# Substitutions in a minibinder against glycerophosphoryl diester phosphodiesterase

The target was glycerophosphoryl diester phosphodiesterase from Bacillota.

Target sequence: MNNPCAAHRGWSNKAPENTLAAFQKAIEQPHIDMIELDVQLSRDGVPVVIHDFTLERTTNGTGYVGDYTLKELKQLDAGSWYSEAFAGETIPTFEEVLQLVKGKKKLNIELKCAGDWYPGIEKKVIELIRQYGMESSVVITSFHHANIREVSRLAPDLKKGLLIDGMPLLLDEQLEVTGATVLSMYYPFLTETFVRSYRDRGIEFIAWTIDQPEEMKRVAALDEGIVICTNEPERYLELRVYTEKT

Starting minibinder: GRFPLRSASDREAYFRLIREFRESGADTDEERERFFQEYAARVEDPGLAERLREAFDRYLYYRNTRH

Predicted structure:
């Protein structure tokens, strides 16, 4: 079993999600191939790393991420919800993550957008990727597929993918219009036939979010190239060791 | 909608809930529900217990989703 492993929001079972601590944990594990993270904008236009549009689930703040400046967001505690040992962790900037990760791991960078939120996020993220020379180490993904079409317009050389929770009609046309070459899909929608047909055409797959070992094993068996995206990389890595011994 | 925490003390209660949940090792949907029922039984204020129920459900939902 040799499918790549992606740490969902970092190694989120060992440190608070979407923090430098969680990313550092993933870096320290040589068998984690990729780090996934979520990018939004502060009110003053700085790319920041956090999943929810609101602050309450993973910080001591209240309200919408996009309503606060970077300076205000940096005053928040993003670690105490997880444990007291991580008190004082902050919401990272995307630039801080690039500084930490460059040369060490690949990134799946989710643009966390809805409606018309965060105008200009594509350009800001692309410019930082280029500033750190990480063009060959990233994939940019989004549920808001207009983001991906814009990434293709601004940076046709960057790898990009469609996030999908479902099985859409006209997927070939969606891939063509957006320039995406990656499908990042909710794992129950994947079948061997579906995956094979797109893999034969050079499409790569990320399957998320798979925390149960039996589901990890089932999805890994569909195709050896599917990236297993999980909150619990330790479970997948243990399956790989056990399978090698037997 | 808004996350159901009305005060700093609600936030502290939510943090304790999530830390205890993580320490419990509850993994399946059945184990998570049993964990919450046992936790909620120890909460004196029924209004807080209701807000914690909603916060816990949203915590689990957003842990595994990408929207």
């Amino acid at each position: 079993m040799n499918n790549p492993c992606a740490a969902h929001r970092g190694w989120s079972n060992k440190a608070p999600e979407n923090t430098l601590a969680a990313f550092q944990k993933a870096i320290e594990q040589p068998h984690i191939d990729m780090i996934e993270l979520d990018v939004q904008l502060s009110r003053d236009g700085v790319p920041v790393v956090i999943h929810d549009f609101t602050l309450e689930r993973t910080t001591n703040g209240t309200g919408y991420v996009g309503d606060y400046t970077l300076k205000e967001l940096k005053q928040l505690d993003a670690g105490s919800w997880y444990s007291e040992a991580f008190a004082g962790e902050t919401i990272p900037t995307f630039e801080e993550v690039l500084q930490l990760v460059k040369g060490k791991k690949k990134l799946n960078i989710e643009l966390k957008c809805a409606g018309d939120w965060y105008p200009g996020i594509e350009k800001k993220v692309i410019e930082l990727i280029r500033q750190y020379g990480m063009e060959s180490s990233v994939v940019i993904t989004s549920f808001h597929h207009a983001n991906i079409r814009e990434v293709s317009r601004l940076a046709p050389d960057l790898k990009k993918g469609l996030l999908i929770d479902g099985m859409p009609l006209l997927l070939d046309e969606q891939l063509e219009v957006t320039g995406a070459t990656v499908l990042s899909m909710y794992y129950p929608f994947l079948t061997e036939t579906f995956v094979r047909s797109y893999r034969d055409r050079g499409i790569e797959f990320i399957a998320w979010t798979i925390d149960q070992p039996e589901e990890m094993k089932r999805v890994a068996a569909l195709d050896e190239g599917i990236v297993i995206c999980t909150n619990e990389p330790e479970r997948y890595l243990e399956l790989r060791v056990y399978t090698e011994k037997t | 909608g808004r996350f159901p925490l009305r005060s700093a003390s609600d936030r502290e209660a939510y943090f304790r809930l999530i830390r205890e949940f993580r320490e419990s090792g509850a993994d399946t949907d059945e184990e998570r529900e049993r964990f919450f029922q046992e936790y909620a039984a120890r909460v004196e204020d029924p209004g807080l217990a209701e807000r914690l129920r909603e916060a816990f459900d949203r915590y689990l939902y957003y842990r595994n989703t990408r929207h």

All structures and binding effects described here were computed, not measured.

## Tyr14Gln/Thr65Tyr

The first mutant, Tyr14Gln/Thr65Tyr, was predicted to bind far worse than the starting design, which remained the current lead. Binder Tyr14, in helix 1, had rested against target Arg57 and hydrogen-bonded to its backbone. Binder Thr65, in helix 3, had used its own backbone to hydrogen-bond with target Arg9 and His51. The mutant could not be placed reliably, so its contacts offered no explanation.

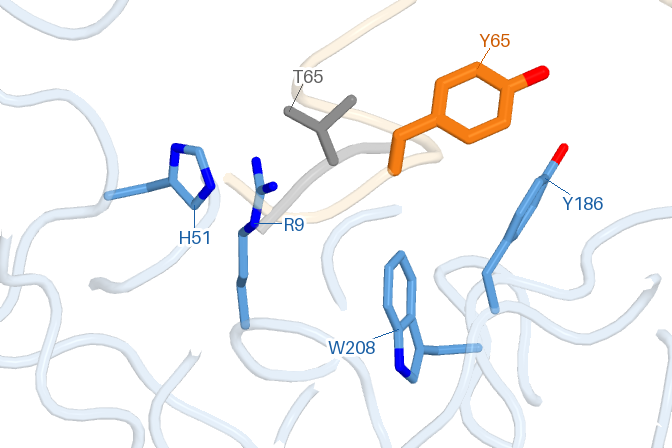
Thr65Tyr is shown with the old side chain in gray, the new one in orange, and target Arg9, His51, Tyr186 and Trp208 in blue. In every panel, a dashed line is a polar contact in that particular model; the text counts only contacts that most of the models share.

## Arg6Lys/Tyr59Phe

Arg6Lys/Tyr59Phe was predicted to be advantageous and became the current lead. Binder loop position 6 made no lasting contact with either side chain. In helix 3, Phe59 lay against target Arg57 and Trp81, just as tyrosine had. The ring apparently sufficed without its hydroxyl, although the unchanged contacts left the gain unexplained.

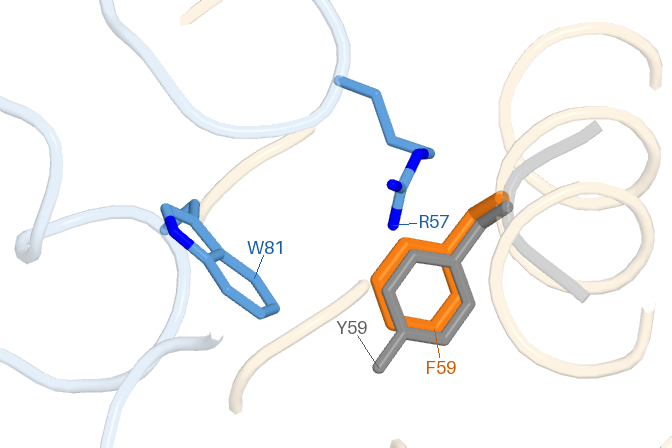
Tyr59Phe is shown with target Arg57 and Trp81.

## Phe15Tyr/Tyr62Glu

The Phe15Tyr/Tyr62Glu mutant was predicted to bind better, and both substitutions were carried forward. In helix 1, binder Tyr15 preserved the packing against target Ser80 and Trp81 but gave up Asn60. In helix 3, binder Glu62 retained a backbone hydrogen bond to target Arg9 and still leaned on Asp52 and Arg57. Its carboxylate could complement the arginine, though it also sat near the negative aspartate.

Elsewhere, binder Arg63 and His67 gained backbone hydrogen bonds to target Asn231 and His8, respectively, while binder Arg66 approached the like-charged target Lys112. The benefit may have come from this wider adjustment, and neither substitution could be credited alone.

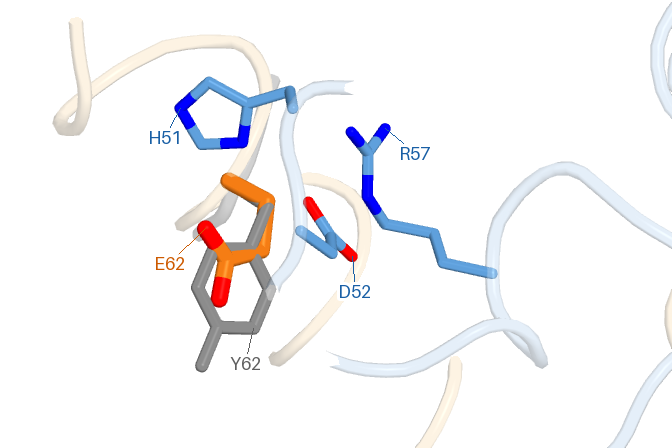
Tyr62Glu appears beside target His51, Asp52 and Arg57.

## Phe3Gln/Arg19Tyr

Phe3Gln/Arg19Tyr was predicted to be severely damaging and was dropped. The binder's loop residue Phe3 had covered target Glu56 and Arg57. Its helix 1 residue Arg19 had hydrogen-bonded to the target's Ser80 backbone, lain along Ser83 and Glu84, and formed a salt bridge with Glu84. Neither replacement held a steady contact, and a new salt bridge from binder Arg58 to target Asp52 evidently could not compensate.

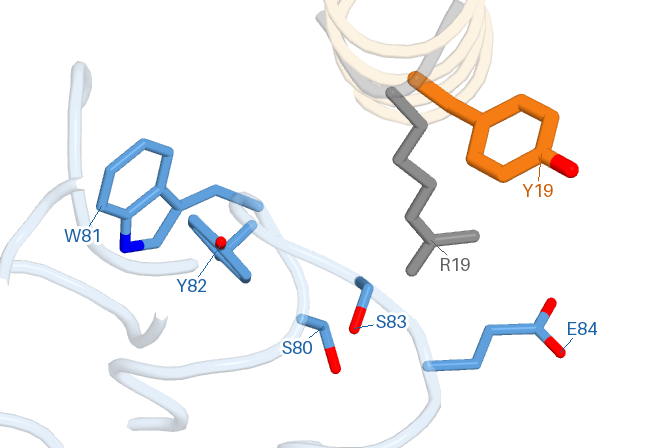
Arg19Tyr is drawn with target residues Ser80 through Glu84.

## Arg11Phe/Phe59Met

With Arg11Phe/Phe59Met, the design was predicted to bind much worse, so the current lead stood. In helix 1, binder position 11 traded its contact with target Asn60 for Glu56 and Thr62. Binder Met59 only grazed target Arg57 and no longer reached Trp81, suggesting that a flexible chain filled this space less well than a ring. Binder Arg22 also lost a hydrogen bond to target Tyr82.

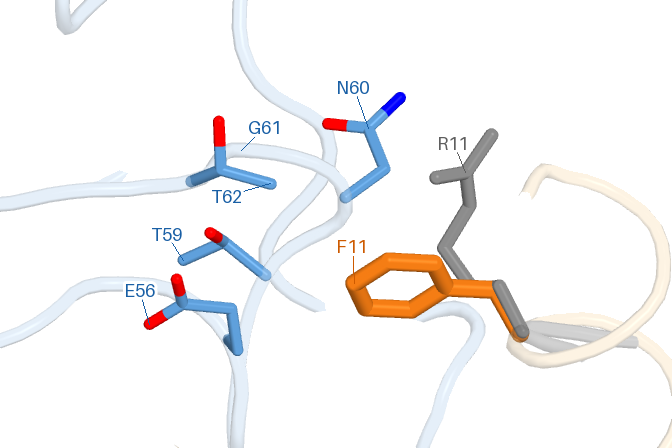
Arg11Phe is shown with target Glu56, Asn60 and Thr62.

## Arg22Leu/Arg63Glu

Arg22Leu/Arg63Glu was predicted to be highly damaging and was not kept. Binder Arg22, in helix 1, had packed against target Tyr82 and hydrogen-bonded to its backbone and side chain. Binder Arg63, in helix 3, had formed a salt bridge with target Glu232. No trustworthy placement emerged for the mutant, so lost hydrogen bonding and charge repulsion were only plausible causes.

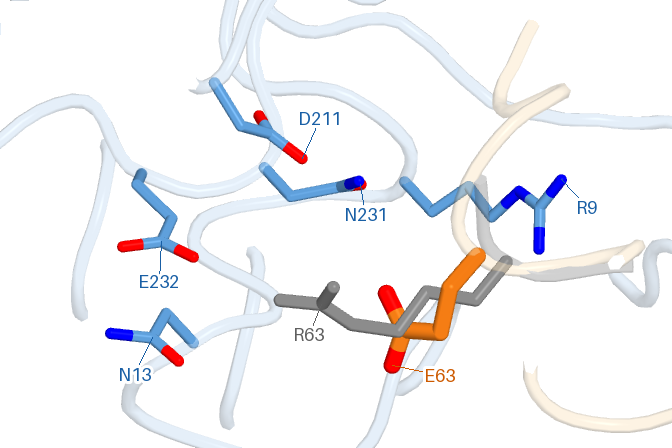
Arg63Glu, overlaid on the earlier design's pose, appears with target Asp211, Asn231 and Glu232.

## Arg58Trp

The single mutant Arg58Trp was predicted to bind worse, leaving the current lead in place. From binder helix 3, arginine had brushed target Thr54 and Arg57, and tryptophan similarly skimmed Asp52 and Arg57. These faint contacts did not account for the decline.

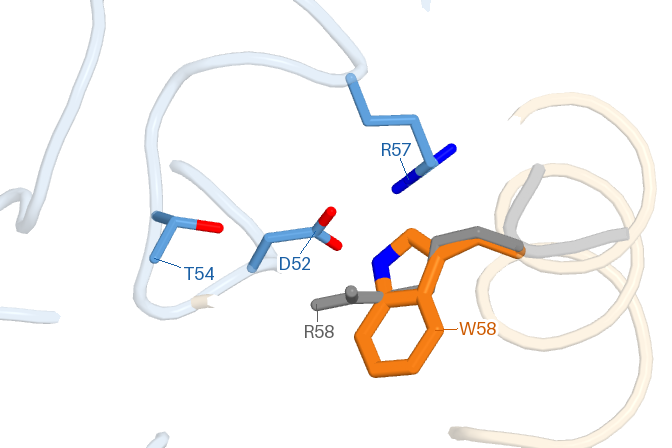
Arg58Trp is drawn beside target Asp52, Thr54 and Arg57.

## Asp27Thr/Thr65Val

Asp27Thr/Thr65Val was predicted to be tolerated, with essentially no change, and was not adopted. The binder's loop residue Asp27 had hydrogen-bonded to target Gln212 and paired with Arg235, while lying near the negative Glu232. Threonine simply rested against target Arg235, so losing an attraction and a repulsion together may have balanced out. Binder position 65 stayed in marginal contact with target Trp208.

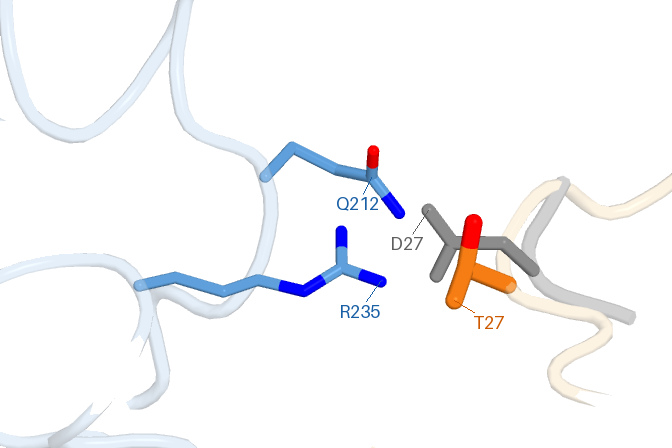
Asp27Thr is shown with target Gln212 and Arg235.

## Tyr15His/Arg58Tyr

Tyr15His/Arg58Tyr was predicted to bind far worse and was set aside. Binder His15 stayed against target Trp81, lost Ser80, and hydrogen-bonded to the backbones of Glu56 and Arg57. Binder Tyr58 settled onto target Arg57, which its predecessor had scarcely reached. However, binder Tyr14 and Arg22 lost their hydrogen bonds to the target backbone at Arg57 and Tyr82. The new contacts seemed to come at the expense of established ones.

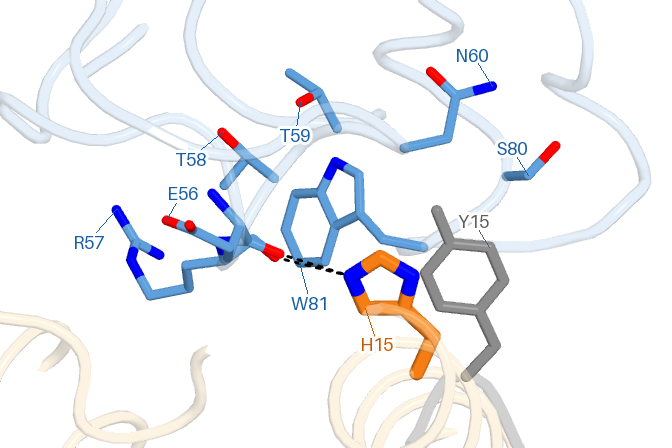
Tyr15His appears with target Glu56, Arg57, Ser80 and Trp81.

## Arg11Ala/Arg22Ser

Arg11Ala/Arg22Ser was predicted to be very damaging, and the current lead was retained. These binder arginines had reached target Asn60 and Tyr82, respectively. Such short replacements probably could not span those distances, but the modelled complex was too uncertain to show it.

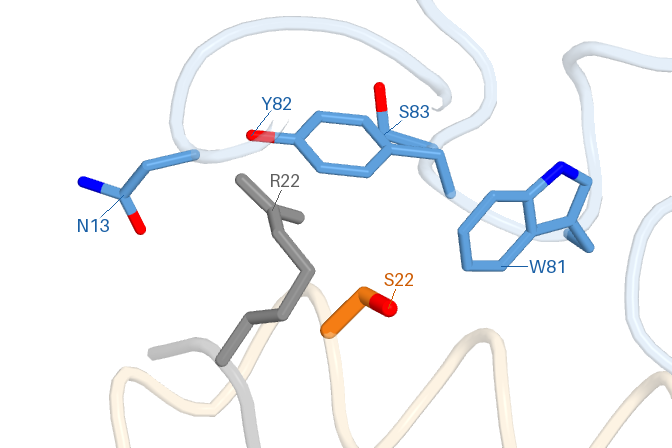
Arg22Ser is drawn with target Asn13, Trp81, Tyr82 and Ser83.

## Arg19Tyr/Arg58Lys

Pairing the substitutions Arg19Tyr/Arg58Lys gave a mutant predicted to bind worse, which was discarded. Binder Tyr19 again failed to replace arginine's contacts with target Ser80, Ser83 and Glu84. Binder Lys58 kept its charge and remained at the fringe of the interface. That made position 19 the likelier cause, although it was never changed alone.

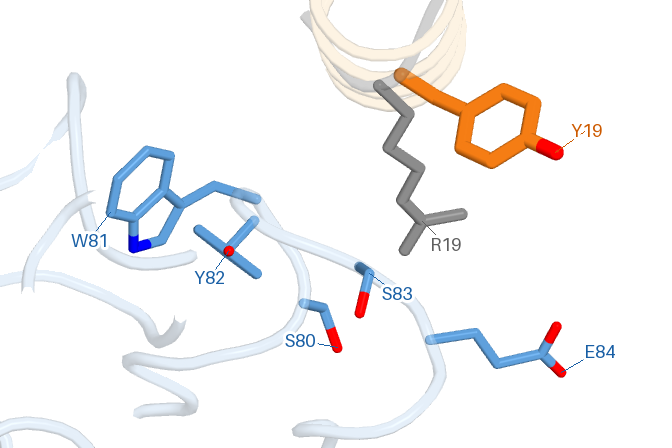
Arg19Tyr is shown alongside target Ser80, Ser83 and Glu84.

## His67Pro

His67Pro was predicted to be advantageous, and this mutant became the current lead. The binder's terminal histidine had hydrogen-bonded to target Glu36 and Glu110. Proline surrendered those bonds but stayed nestled against target Phe143, Leu163 and Trp208, while its backbone bonded to target Arg9 and His51 instead of His8 and Arg9.

Binder Arg66 picked up the backbone hydrogen bond to target His8, and both it and binder Glu62 now pressed against target His51. A rigid, nonpolar ring plausibly suited the hydrophobic patch and helped organize the tail.

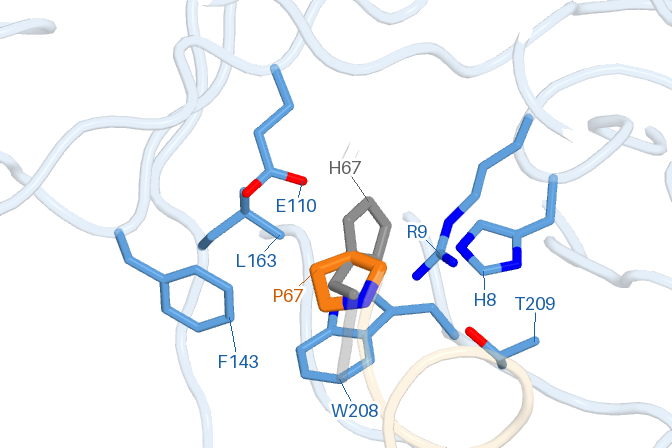
His67Pro appears with target Arg9, Phe143, Leu163 and Trp208.

## Arg11Met/Asp27Tyr

Arg11Met/Asp27Tyr was predicted to bind worse than this new lead and was not carried forward. Binder Met11 maintained the contact with target Asn60. Binder Tyr27 spread over target Gln212, Pro213 and Arg235, hydrogen-bonding to Arg235 and the Asp211 backbone. The salt bridge at position 27 disappeared, as did a hydrogen bond from binder Arg22 to target Tyr82. Since the Thr27 mutant had tolerated losing that bridge, its absence alone was an unconvincing explanation.

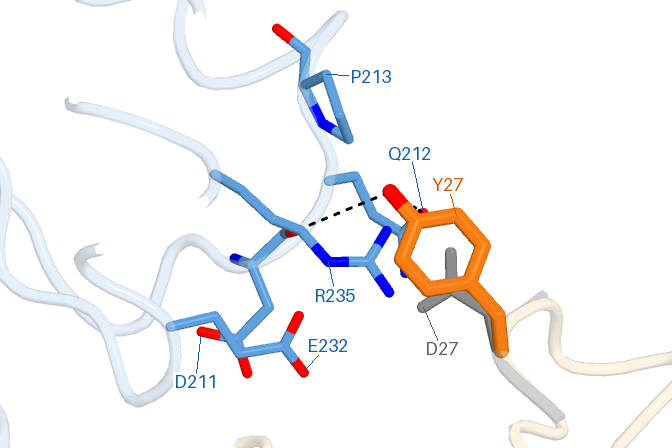
Asp27Tyr is drawn with target Asp211, Gln212, Pro213 and Arg235.

## Phe3His/Asp27Pro

Phe3His/Asp27Pro was predicted to be strongly damaging, so the current lead was unchanged. Where phenylalanine had packed against target Glu56 and Arg57, binder His3 hardly reached Glu56. Binder Pro27 made only a backbone hydrogen bond to target Gln212. Hydrogen bonds from binder Tyr15 to target Thr59 and from binder Arg66 to target Thr209 also vanished, suggesting a disturbance across the interface.

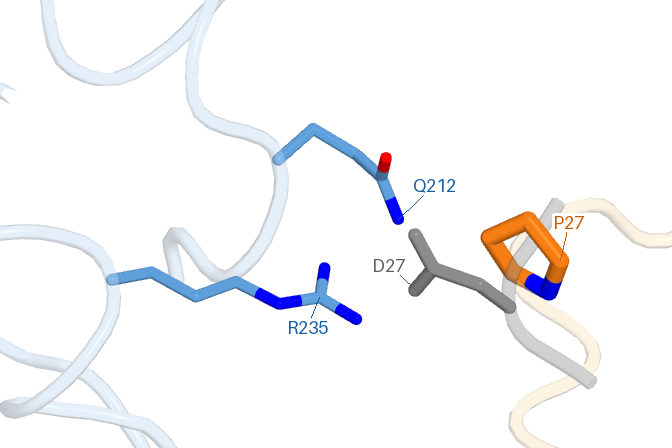
Asp27Pro is shown beside target Gln212 and Arg235.

## Tyr14Glu/Arg22Lys

The Tyr14Glu/Arg22Lys mutant was predicted to bind much worse and was rejected. Despite its complementary charge, binder Glu14 lost tyrosine's hold on target Arg57. Binder Lys22 still lay against target Tyr82 and bonded to its backbone, but no longer to its side chain. Binder Phe3 moved from target Glu56 and Arg57 to Tyr68, Glu72 and Leu76, perhaps because the ring at position 14 had helped hold that region together.

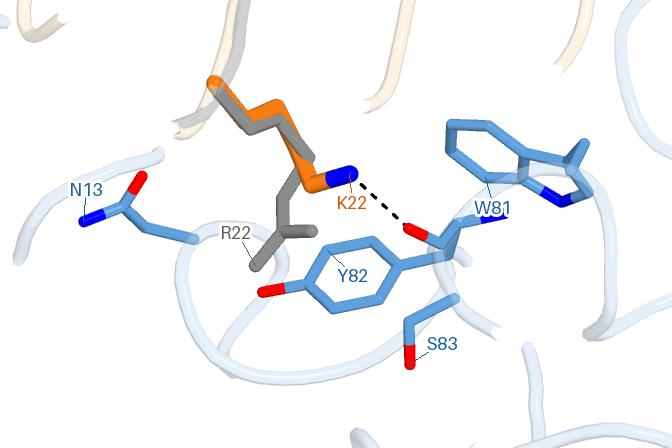
Arg22Lys appears with target Asn13, Trp81, Tyr82 and Ser83.

## Arg6Lys/Phe15Tyr/Tyr59Phe/Tyr62Glu/His67Pro

The best design overall carried Arg6Lys/Phe15Tyr/Tyr59Phe/Tyr62Glu/His67Pro. It was predicted to bind far better than the start, with a confidently modelled interface.

Final sequence: GRFPLKSASDREAYYRLIREFRESGADTDEERERFFQEYAARVEDPGLAERLREAFDRFLYERNTRP

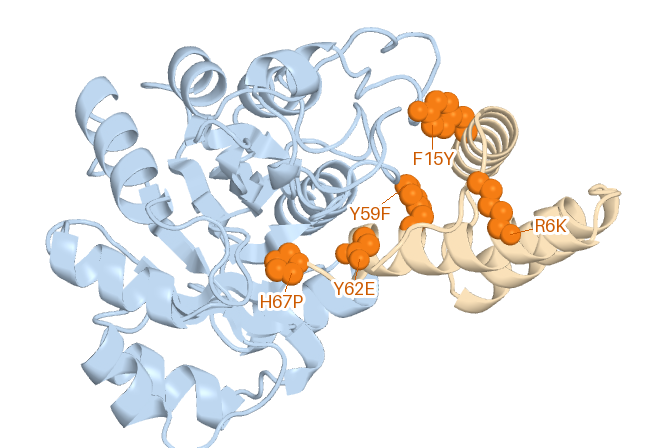
The whole final complex is shown with the target in pale blue, the binder in pale orange, and side chains that differ from the start as orange spheres.

The predictions favored aromatic binder residues around target Arg57 and Trp81: phenylalanine at positions 3 and 59 and tyrosine at 14 and 15, supported by Ile18. They also favored arginines at binder positions 11, 19 and 22, reaching target Asn60, Glu84 and Tyr82, respectively. Near the binder's C-terminus, the preferred arrangement placed Glu62 against target Arg57, Arg63 by target Asp211 and Glu232, and Arg66 by target Asp165. Proline at binder position 67, against target Phe143, Leu163 and Trp208, provided the only gain traced to a single substitution.

Binder positions 27 and 65 accepted threonine and valine together, whereas mutants with tyrosine at either site, proline at 27 or a bulky ring at 58 fared worse. Most substitutions came in pairs, so these preferences remained largely inferences. Above all, the predictions argued against replacing the binder's aromatic contacts with more polar or flexible side chains, or giving up its anchoring arginines, even when new contacts appeared in exchange.